Student: The target is a DUF2513 domain-containing protein from Apilactobacillus: MKLNHECVRKCLLVLENNIGVANAVDSKKLINALDYDKDESFYALQKLSEGGFIVGGPTVLYPVGGAQKHYAPITDITWKGHEYLDAIRDDKIWKKAKSATSSLKSVSLSVMKDVASHFLTEYIKGNLM

The starting nanobody, numbered sequentially, is: QVQLVESGGGLVQAGGSLRLSCAASRRDDGLDAMAWFRQAPGKEREFVAKIRWRSGSTTYGDSVKGRFTISRDNAEYLVYLQMDSLKPEDTAVYYCAARSLDNLDAPEDYYQYWGQGTQVTVSS

Predicted starting complex, target first:
């Protein structure tokens, strides 16, 4: 399944507003609330967790008898997750990151984070002038 | 923060048509849906129509289904309610509302942002 970076960004924005001290987010409730395809949202959260951007979230288990979806709670946005979120929260920065990567069929979360961080740095420099 | 302003209310004869508009004064990246509600004097507030911001998926209250159409213009942050075949029972103050995903534990029908309302009066 191809990673939808708009869905990834939306997941992080919603998680930022819902994860607090001693509060976790029910990953199935989040998937059901988003205005994206449920498998697309599942995949976005799964990749965020695998990449170390969030703690917990949905995964697939492979017991005897076939694959099963598992909906673990999301307990934290990691330091890496916050760095990415801080770079992509601003709509102008996000649009630039998308435009810079638009000629590619797909990019990793790592690449998108690096590109967005670049434009955030350039924005900050421009405001200091 | 989202500020909502309704317009297009007024007096219309039964069987007539009216179009309401709702303008958002600011963008909110967490925005999930916009909706119309109405409240007649002495009655509880009633759901009229909802549109999901990203997909454009719509939902209607049973009393207006087939007569009212909700639509959006994402570029202008506008939501419309086209009201056709109006009846005296449609007389109410119509409110624009917006829902964000700021609290996933809130009921699905909870709306955080509300306009001031616009009066619609349908005469016999």
């Amino acid at each position: 399944m191809k990673l939808n970076h708009e869905c990834v960004r939306k997941c992080l924005l919603v998680l930022e507003n819902n994860i607090g001290v001693a509060n976790a987010v029910d990953s199935k409730k989040l998937i059901n609330a988003l205005d994206y395809d449920k498998d697309e949202s599942f995949y976005a959260l799964q990749k965020l967790s695998e990449g170390g951007f969030i703690v917990g979230g949905p995964t697939v288990l492979y017991p005897v008898g076939g694959a099963q979806k598992h909906y673990a709670p999301i307990t934290d946005i990691t330091w890496k997750g916050h760095e990415y979120l801080d770079a992509i929260r601003d709509d102008k920065i996000w649009k630039k990151a998308k435009s810079a990567t638009s000629s590619l069929k797909s990019v990793s979360l790592s690449v998108m984070k690096d590109v967005a961080s670049h434009f955030l740095t350039e924005y900050i420099k421009g405001n200091l002038m | 923060q989202v500020q909502l302003v309704e317009s297009g209310g007024g007096l219309v004869q039964a069987g007539g048509s009216l179009r309401l508009s709702c303008a958002a004064s600011r963008r909110d990246d967490g925005l999930d849906a916009m909706a119309w509600f109405r409240q007649a004097p002495g009655k509880e507030r009633e759901f009229v129509a909802k549109i999901r911001w990203r997909s454009g998926s719509t939902t209607y209250g049973d009393s207006v289904k087939g007569r009212f159409t909700i639509s959006r213009d994402n570029a202008e942050y506008l939501v419309y309610l086209q009201m056709d075949s109006l009846k005296p029972e449609d007389t109410a103050v119509y409110y624009c509302a917006a829902r964000s995903l700021d609290n996933l534990d809130a009921p699905e029908d909870y709306y955080q942002y509300w306009g001031q309302g616009t009066q619609v009066t349908v005469s016999s």

Everything we discuss, structures and outcomes alike, is a computational prediction rather than an assay result.

Does predicted binding go down with L101T/L104I?

Tutor: Yes, sharply, and no reliable complex emerges. In the parent's CDR3, Leu101 rests against the target's Val14 and Ala33, and Leu104 against its Val14, Asn18 and Leu30. Both also hydrogen-bond to Asn18 through their backbones. Threonine and isoleucine branch close to the backbone and may fit this largely hydrophobic helical surface poorly.

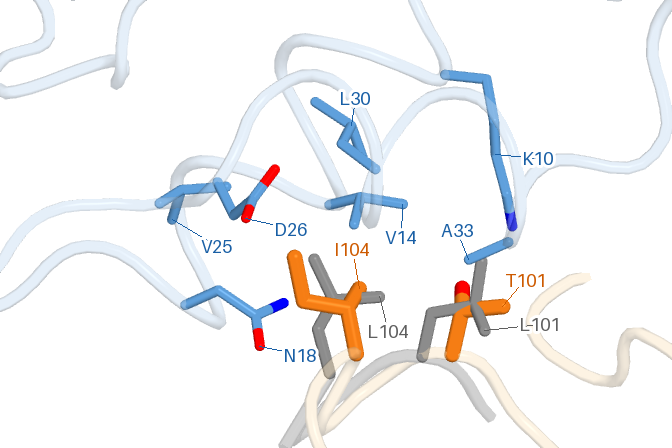
L101T/L104I near the target's Val14, Asn18, Leu30 and Ala33, with old side chains gray, new ones orange and target residues blue. The close-ups each come from a single predicted structure, whose polar contacts are dashed; the discussion ignores those that don't recur across predictions.

Student: Is R27Y/L101G predicted to be beneficial, detrimental or neutral?

Tutor: Strongly detrimental, with no trustworthy placement of the binder. Tyrosine cannot keep the salt bridge from CDR1's Arg27 to the target's Asp91, and glycine removes the side chain covering the target's Val14 and Ala33. Either loss could matter.

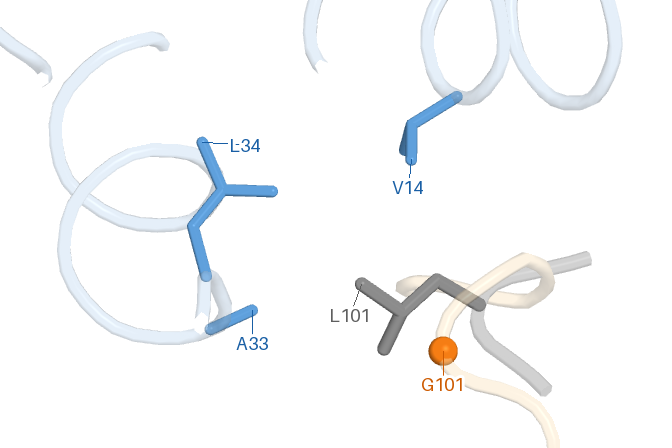
L101G beside the target's Val14, Ala33 and Leu34.

Student: Does L31Q/D102Q retain, exceed or fall short of the parent's predicted binding?

Tutor: It retains it, and the parent stays. In CDR1, Gln31 keeps Leu31's hydrogen bond to the target's Lys10, which uses the backbone. In CDR3, Gln102 only grazes the target's Asn17 and Asn18, giving up Asp102's hydrogen bond to Asn17. The binder's Asp29 gains contact with the target's Leu13, perhaps compensating.

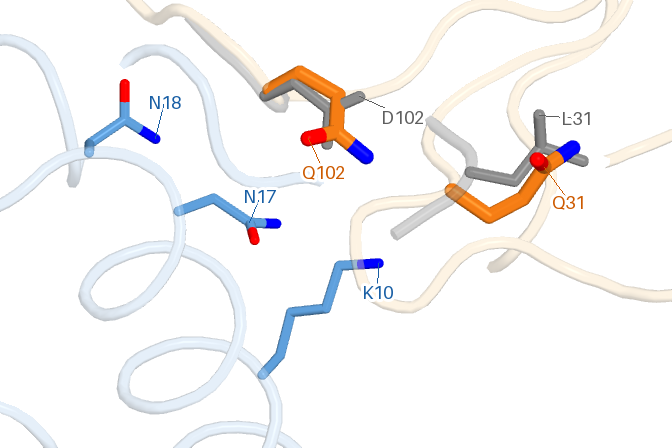
L31Q/D102Q with the target's Lys10, Asn17 and Asn18.

Student: Does D102N/A106L lower the computed binding?

Tutor: No, it raises it, and this mutant becomes the parent. Asn102, uncharged but similar in size to aspartate, lies against the target's Asn17 in place of the hydrogen bond. CDR3 position 106 has no lasting target contact as alanine or leucine. The binder's Asp29 again meets the target's Leu13, but that also happens in the previous mutant, so the contacts don't fully explain the gain.

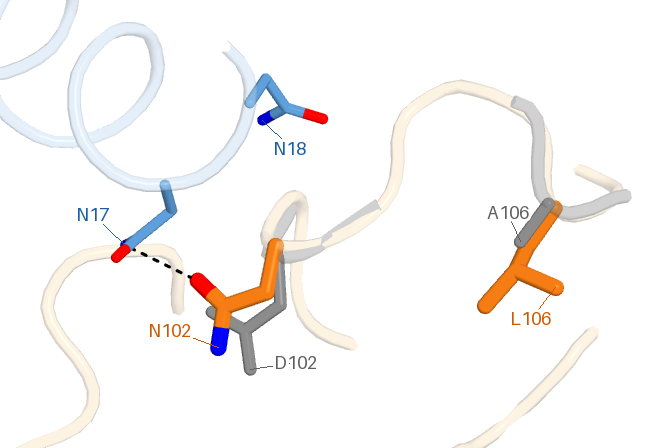
D102N/A106L with the target's Asn17 and Asn18.

Student: Which label do the predictions give D32H/L104Q?

Tutor: Detrimental, by a wide margin, and the binding mode becomes uncertain. The parent's Asp32, in CDR1, only brushes the target's Ala33 and Asp35, whereas Leu104 covers its Val14 and Leu30. Putting a polar amide on those nonpolar side chains is the likelier problem.

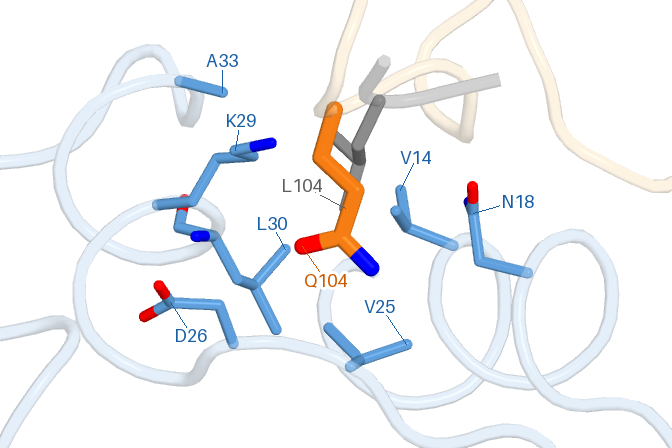
L104Q laid onto the parent's pose, near the target's Val14, Asn18 and Leu30.

Student: How does D29I/L104V compare with the parent in modelled binding?

Tutor: It falls far short, without a dependable complex. CDR1's Asp29 touches the target's Leu13 and bonds to its Lys10 through the backbone, which isoleucine could in principle also do. Valine at 104 stays hydrophobic but may be too short to span the target's Val14 and Leu30.

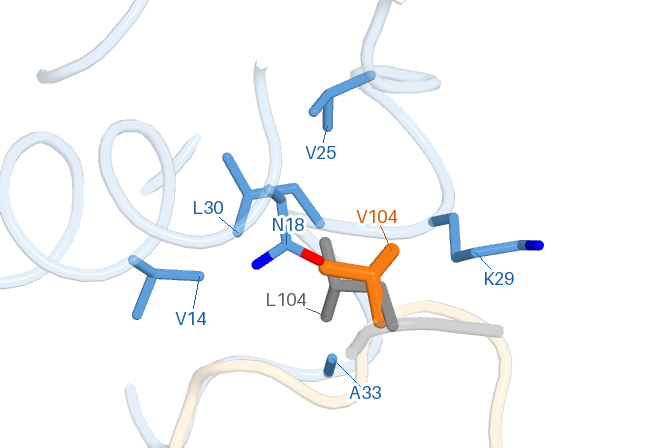
L104V laid onto the parent's pose, near the target's Val14, Asn18 and Leu30.

Student: Is binding expected to drop with D28T/N102R?

Tutor: Yes, steeply. CDR1 position 28 holds no stable target contact either way. The long, charged Arg102 merely skims the target's Asn17 and Asn18, losing Asn102's close fit against Asn17. The binder's Asp29 and Leu31 lose their backbone bonds to the target's Lys10, and Asp29 leaves Leu13. CDR2 gains a salt bridge from Arg52 and a backbone bond from Arg54, both to the target's Asp35, apparently too little to compensate.

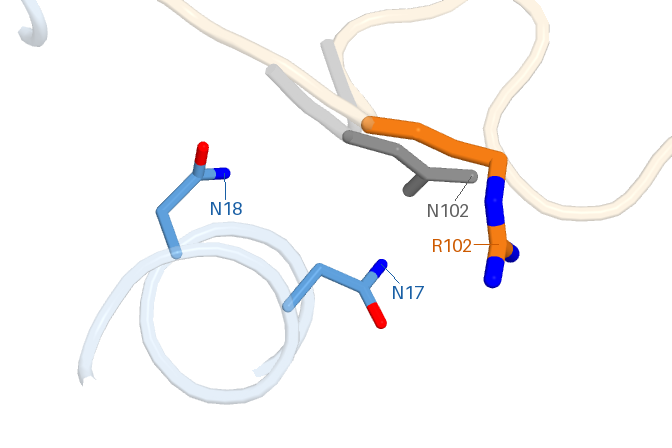
N102R beside the target's Asn17 and Asn18.

Student: What is the predicted verdict on D29T/N103L?

Tutor: Detrimental. Thr29 keeps the contacts with the target's Lys10 and Leu13, adds a hydrogen bond to its Asn17, and removes a negative charge near its Glu16. CDR3 position 103 just grazes the target's Asn18 before and after. These changes look helpful or harmless, so the contacts leave the decline unexplained.

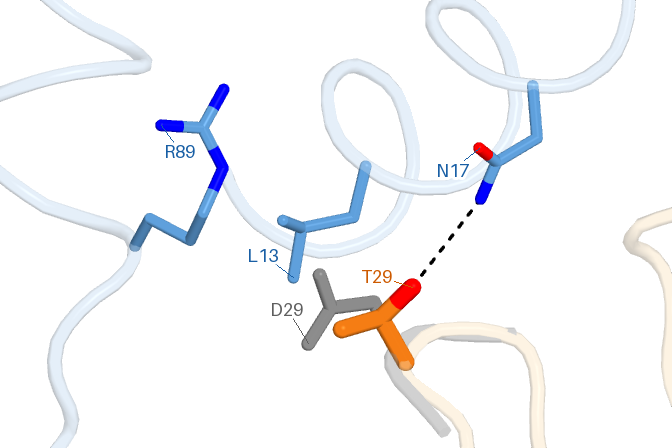
D29T with the target's Leu13, Asn17 and Arg89.

Student: Does R27F/D32S match the parent's predicted binding?

Tutor: It falls well short. In this parent, Arg27 only brushes the target's Asp90, and Phe27 has no persistent contact. Ser32 keeps a faint touch on the target's Ala33, but not Asp35. The binder's Asp29 leaves the target's Leu13, and Leu31 loses its bond to Lys10. The binder's Arg52 moves its hydrogen bond from the backbone of the target's Ala33 to that of Asn32, and gains a salt bridge with Asp35. Once more, weaker CDR1 contact accompanies the decline.

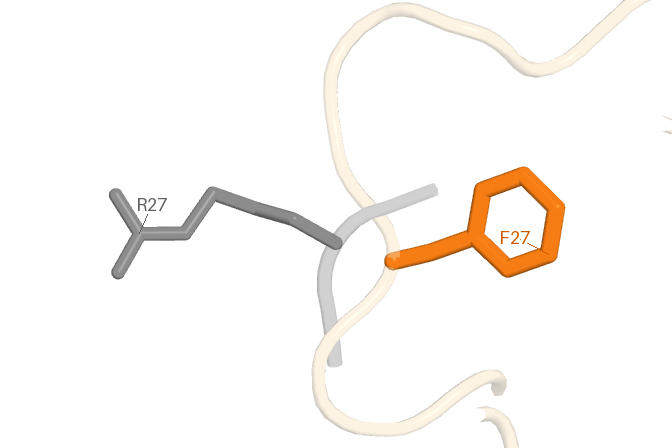
R27F, with the parent laid onto the mutant's pose and no target residue close enough to draw.

Student: Does computed binding weaken with R52K/L101F?

Tutor: Yes, greatly, and the binder has no well-defined position. The parent's Arg52 hydrogen-bonds to the backbone of the target's Ala33 and lies against its Asp35. Lysine keeps the charge but lacks arginine's flat, bond-donating tip. Phenylalanine at 101 may also be too bulky between the target's Val14 and Ala33.

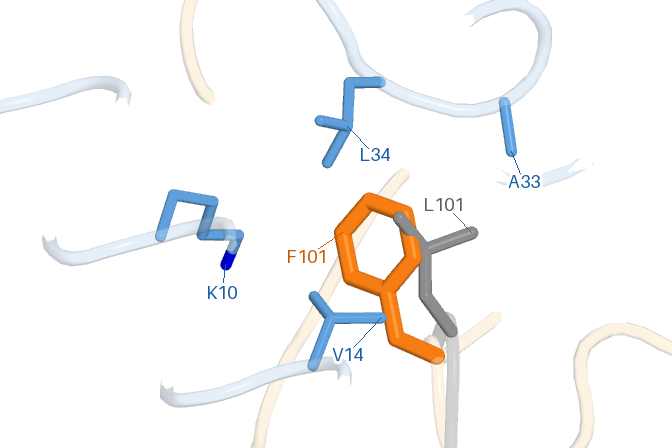
L101F among the target's Lys10, Val14, Ala33 and Leu34.

Student: Is R54T/L101R modelled as beneficial, detrimental or neutral?

Tutor: Heavily detrimental, with no credible complex. CDR2's Arg54 lies along the target's Asp35 and Tyr36 and bonds to Asp35's backbone, which threonine may not reproduce. Arginine at 101 brings a charge to the target's nonpolar Val14 and Ala33, where burying it would probably be costly.

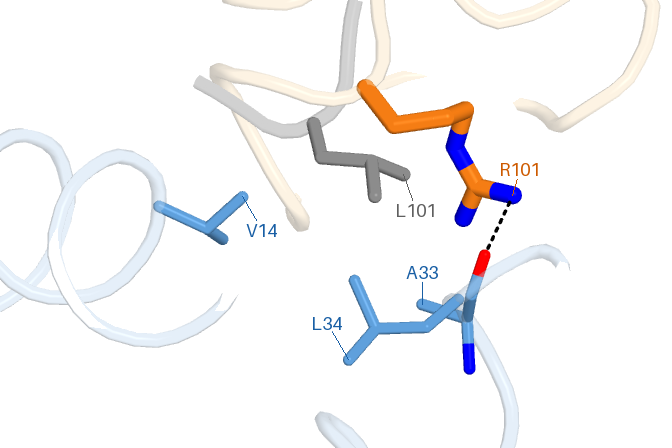
L101R beside the target's Val14, Ala33 and Leu34.

Student: Where does R52P/L101V stand against the parent in predicted binding?

Tutor: Far below it, and the pose is unresolved. Proline cannot donate Arg52's hydrogen bond to the target's Ala33 and may distort CDR2. Valine shortens the side chain reaching from position 101 to the target's Val14. Their effects can't be separated here.

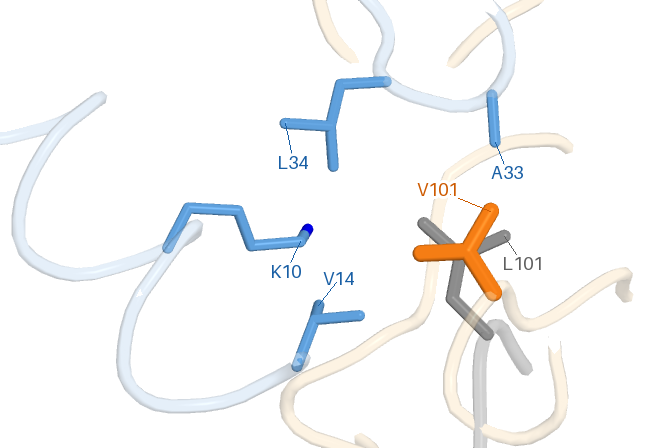
L101V among the target's Lys10, Val14, Ala33 and Leu34.

Student: Does expected binding go down with G30V/R54N?

Tutor: No, it goes up, making this the new parent. CDR1's Gly30 hardly reaches the target's Lys10, Val14 and Asn17, while Val30 nestles against its Leu13, Val14 and Asn17, plausibly filling a gap. Asn54 keeps Arg54's contacts with the target's Asp35 and Tyr36, adding a bond from its own backbone to Asp35 and a hydrogen bond to Tyr36. A compact amide seems to suit this loop. The binder's Leu101 loses contact with the target's Ala33. Either mutation, or both, could account for the gain.

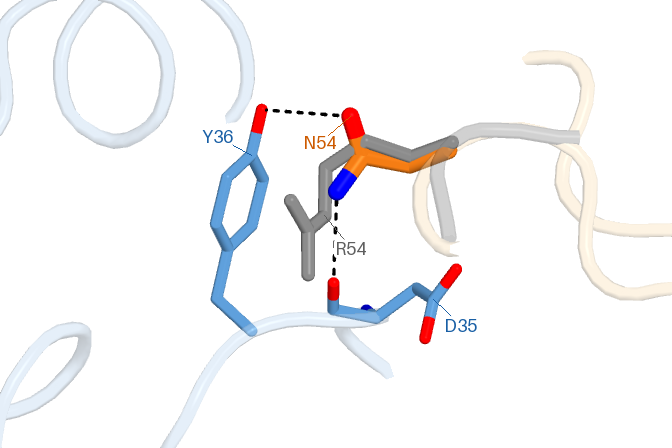
R54N beside the target's Asp35 and Tyr36.

Student: Which predicted label fits N54Y/N103V?

Tutor: Severely detrimental, with no convincing bound arrangement. A large tyrosine ring probably cannot reproduce Asn54's close hydrogen bonding with the target's Asp35 and Tyr36. The parent's Asn103 scarcely meets the target's Asn18, but valine there might alter the shape of CDR3.

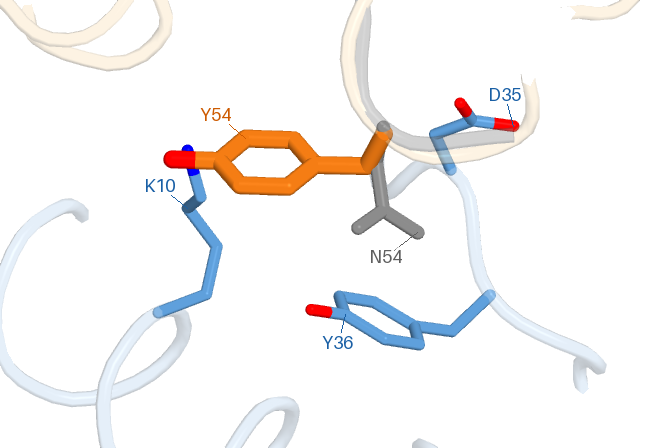
N54Y laid onto the parent's pose, near the target's Lys10, Asp35 and Tyr36.

Student: Does R27Y/N102Q retain, exceed or fall short of the parent's modelled binding?

Tutor: It retains it, without replacing the parent. Position 27 only skims the target's Asp91, as arginine or tyrosine. Gln102 trades Asn102's fit against the target's Asn17 for light contact with Asn17 and Asn18. Tolerance of R27Y here suggests that L101G drives the earlier R27Y/L101G loss, though the parents differ.

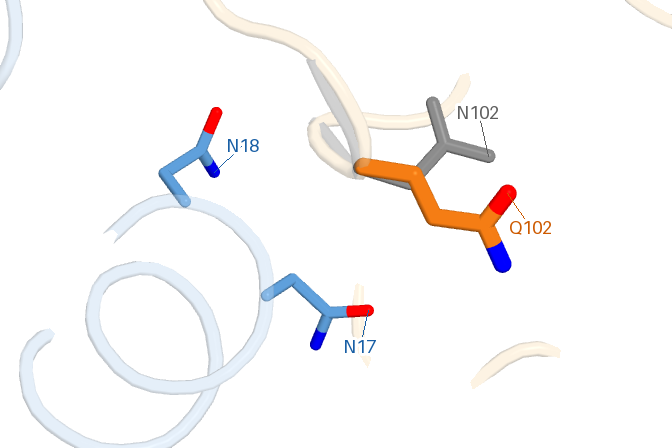
N102Q beside the target's Asn17 and Asn18.

Student: Does L31R/L101V reduce predicted binding?

Tutor: Yes, drastically, leaving no reliable pose. Leu31 now only grazes the target's Lys10, but arginine would put like charges close together. Valine may also spoil Leu101's fit on the target's Val14 and its backbone bond to Asn18.

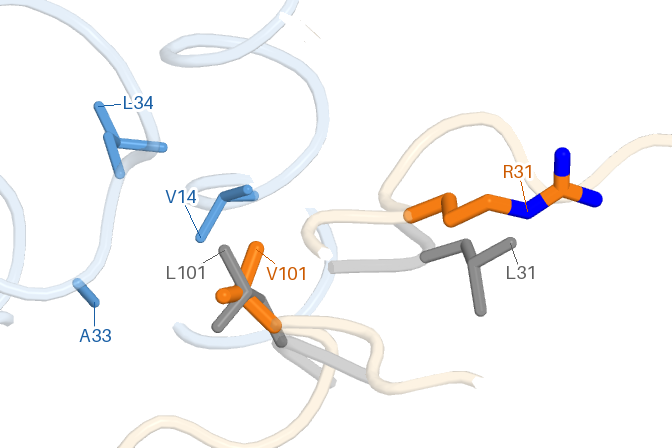
L31R/L101V with the target's Val14, Ala33 and Leu34.

Student: How do the predictions classify D32F/L101V?

Tutor: As very detrimental, with the complex again uncertain. Phenylalanine adds bulk where Asp32 lightly meets the target's Ala33 and Asp35. L101V has now fared badly with three different partners, which points to lost reach toward the target's Val14, although it never appears alone.

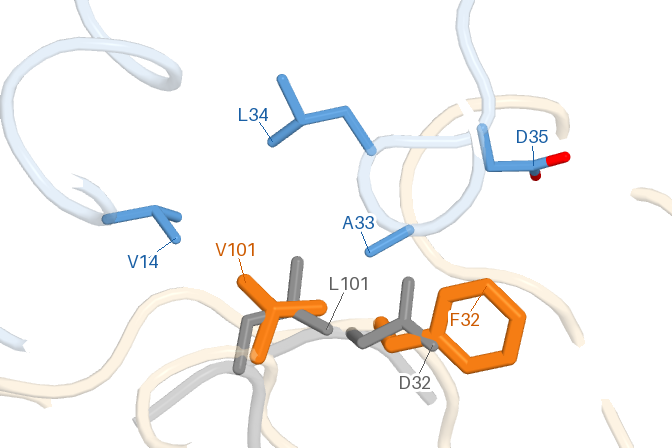
D32F/L101V with the target's Val14, Ala33, Leu34 and Asp35.

Student: Does D32P/L104F keep up with the parent's computed binding?

Tutor: It falls far short, with no dependable placement. Proline may bend CDR1 near the target's Ala33 and Asp35. Phenylalanine is hydrophobic, but its rigid ring may not fit where Leu104 meets the target's Val14, Asn18 and Leu30.

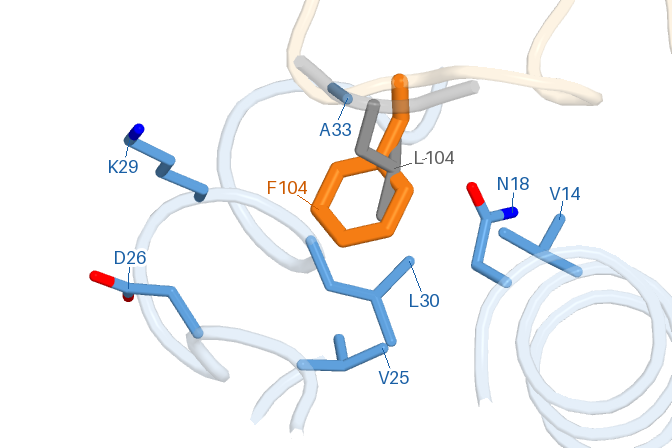
L104F among the target's Val14, Asn18, Lys29 and Leu30.

Student: Which design comes out best overall?

Tutor: G30V/R54N/D102N/A106L, predicted to bind far better than the starting nanobody, with a confidently modelled interface: QVQLVESGGGLVQAGGSLRLSCAASRRDDVLDAMAWFRQAPGKEREFVAKIRWNSGSTTYGDSVKGRFTISRDNAEYLVYLQMDSLKPEDTAVYYCAARSLNNLDLPEDYYQYWGQGTQVTVSS

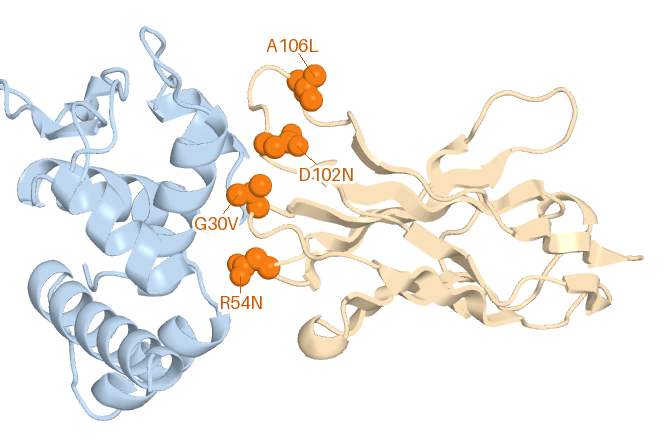
The final complex, with the target pale blue, the binder pale orange and side chains that differ from the start as orange spheres.

Student: What does this target want from a binder?

Tutor: The predictions favor aliphatic side chains on its helical surface around Leu13, Val14 and Leu30: valine at binder position 30, and leucines at 101 and 104, whose backbones also bond to the target's Asn18. Every mutant replacing either leucine fares far worse, even with another hydrophobic residue, though each carries a second mutation.

Around that patch, they favor polar partners. The binder's Arg52 bonds to the backbone of the target's Ala33, Asn54 and Ser55 engage the target's Asp35, and Asn54 also bonds to its Tyr36. The binder's Asp29 holds the target's Lys10 and Leu13, while Asp105 forms a salt bridge with the target's Lys29. A neutral amide at binder position 102 suits the target's Asn17, and position 27 can accept tyrosine.

With the same caution about paired mutations, the predictions argue against tyrosine at 54, arginine at 31 or 102, and replacing the binder's Arg52 or Asp32, despite Asp32's light contact. They also disfavor loosening CDR1's hold on the target's Lys10 and Leu13, even in exchange for a new salt bridge.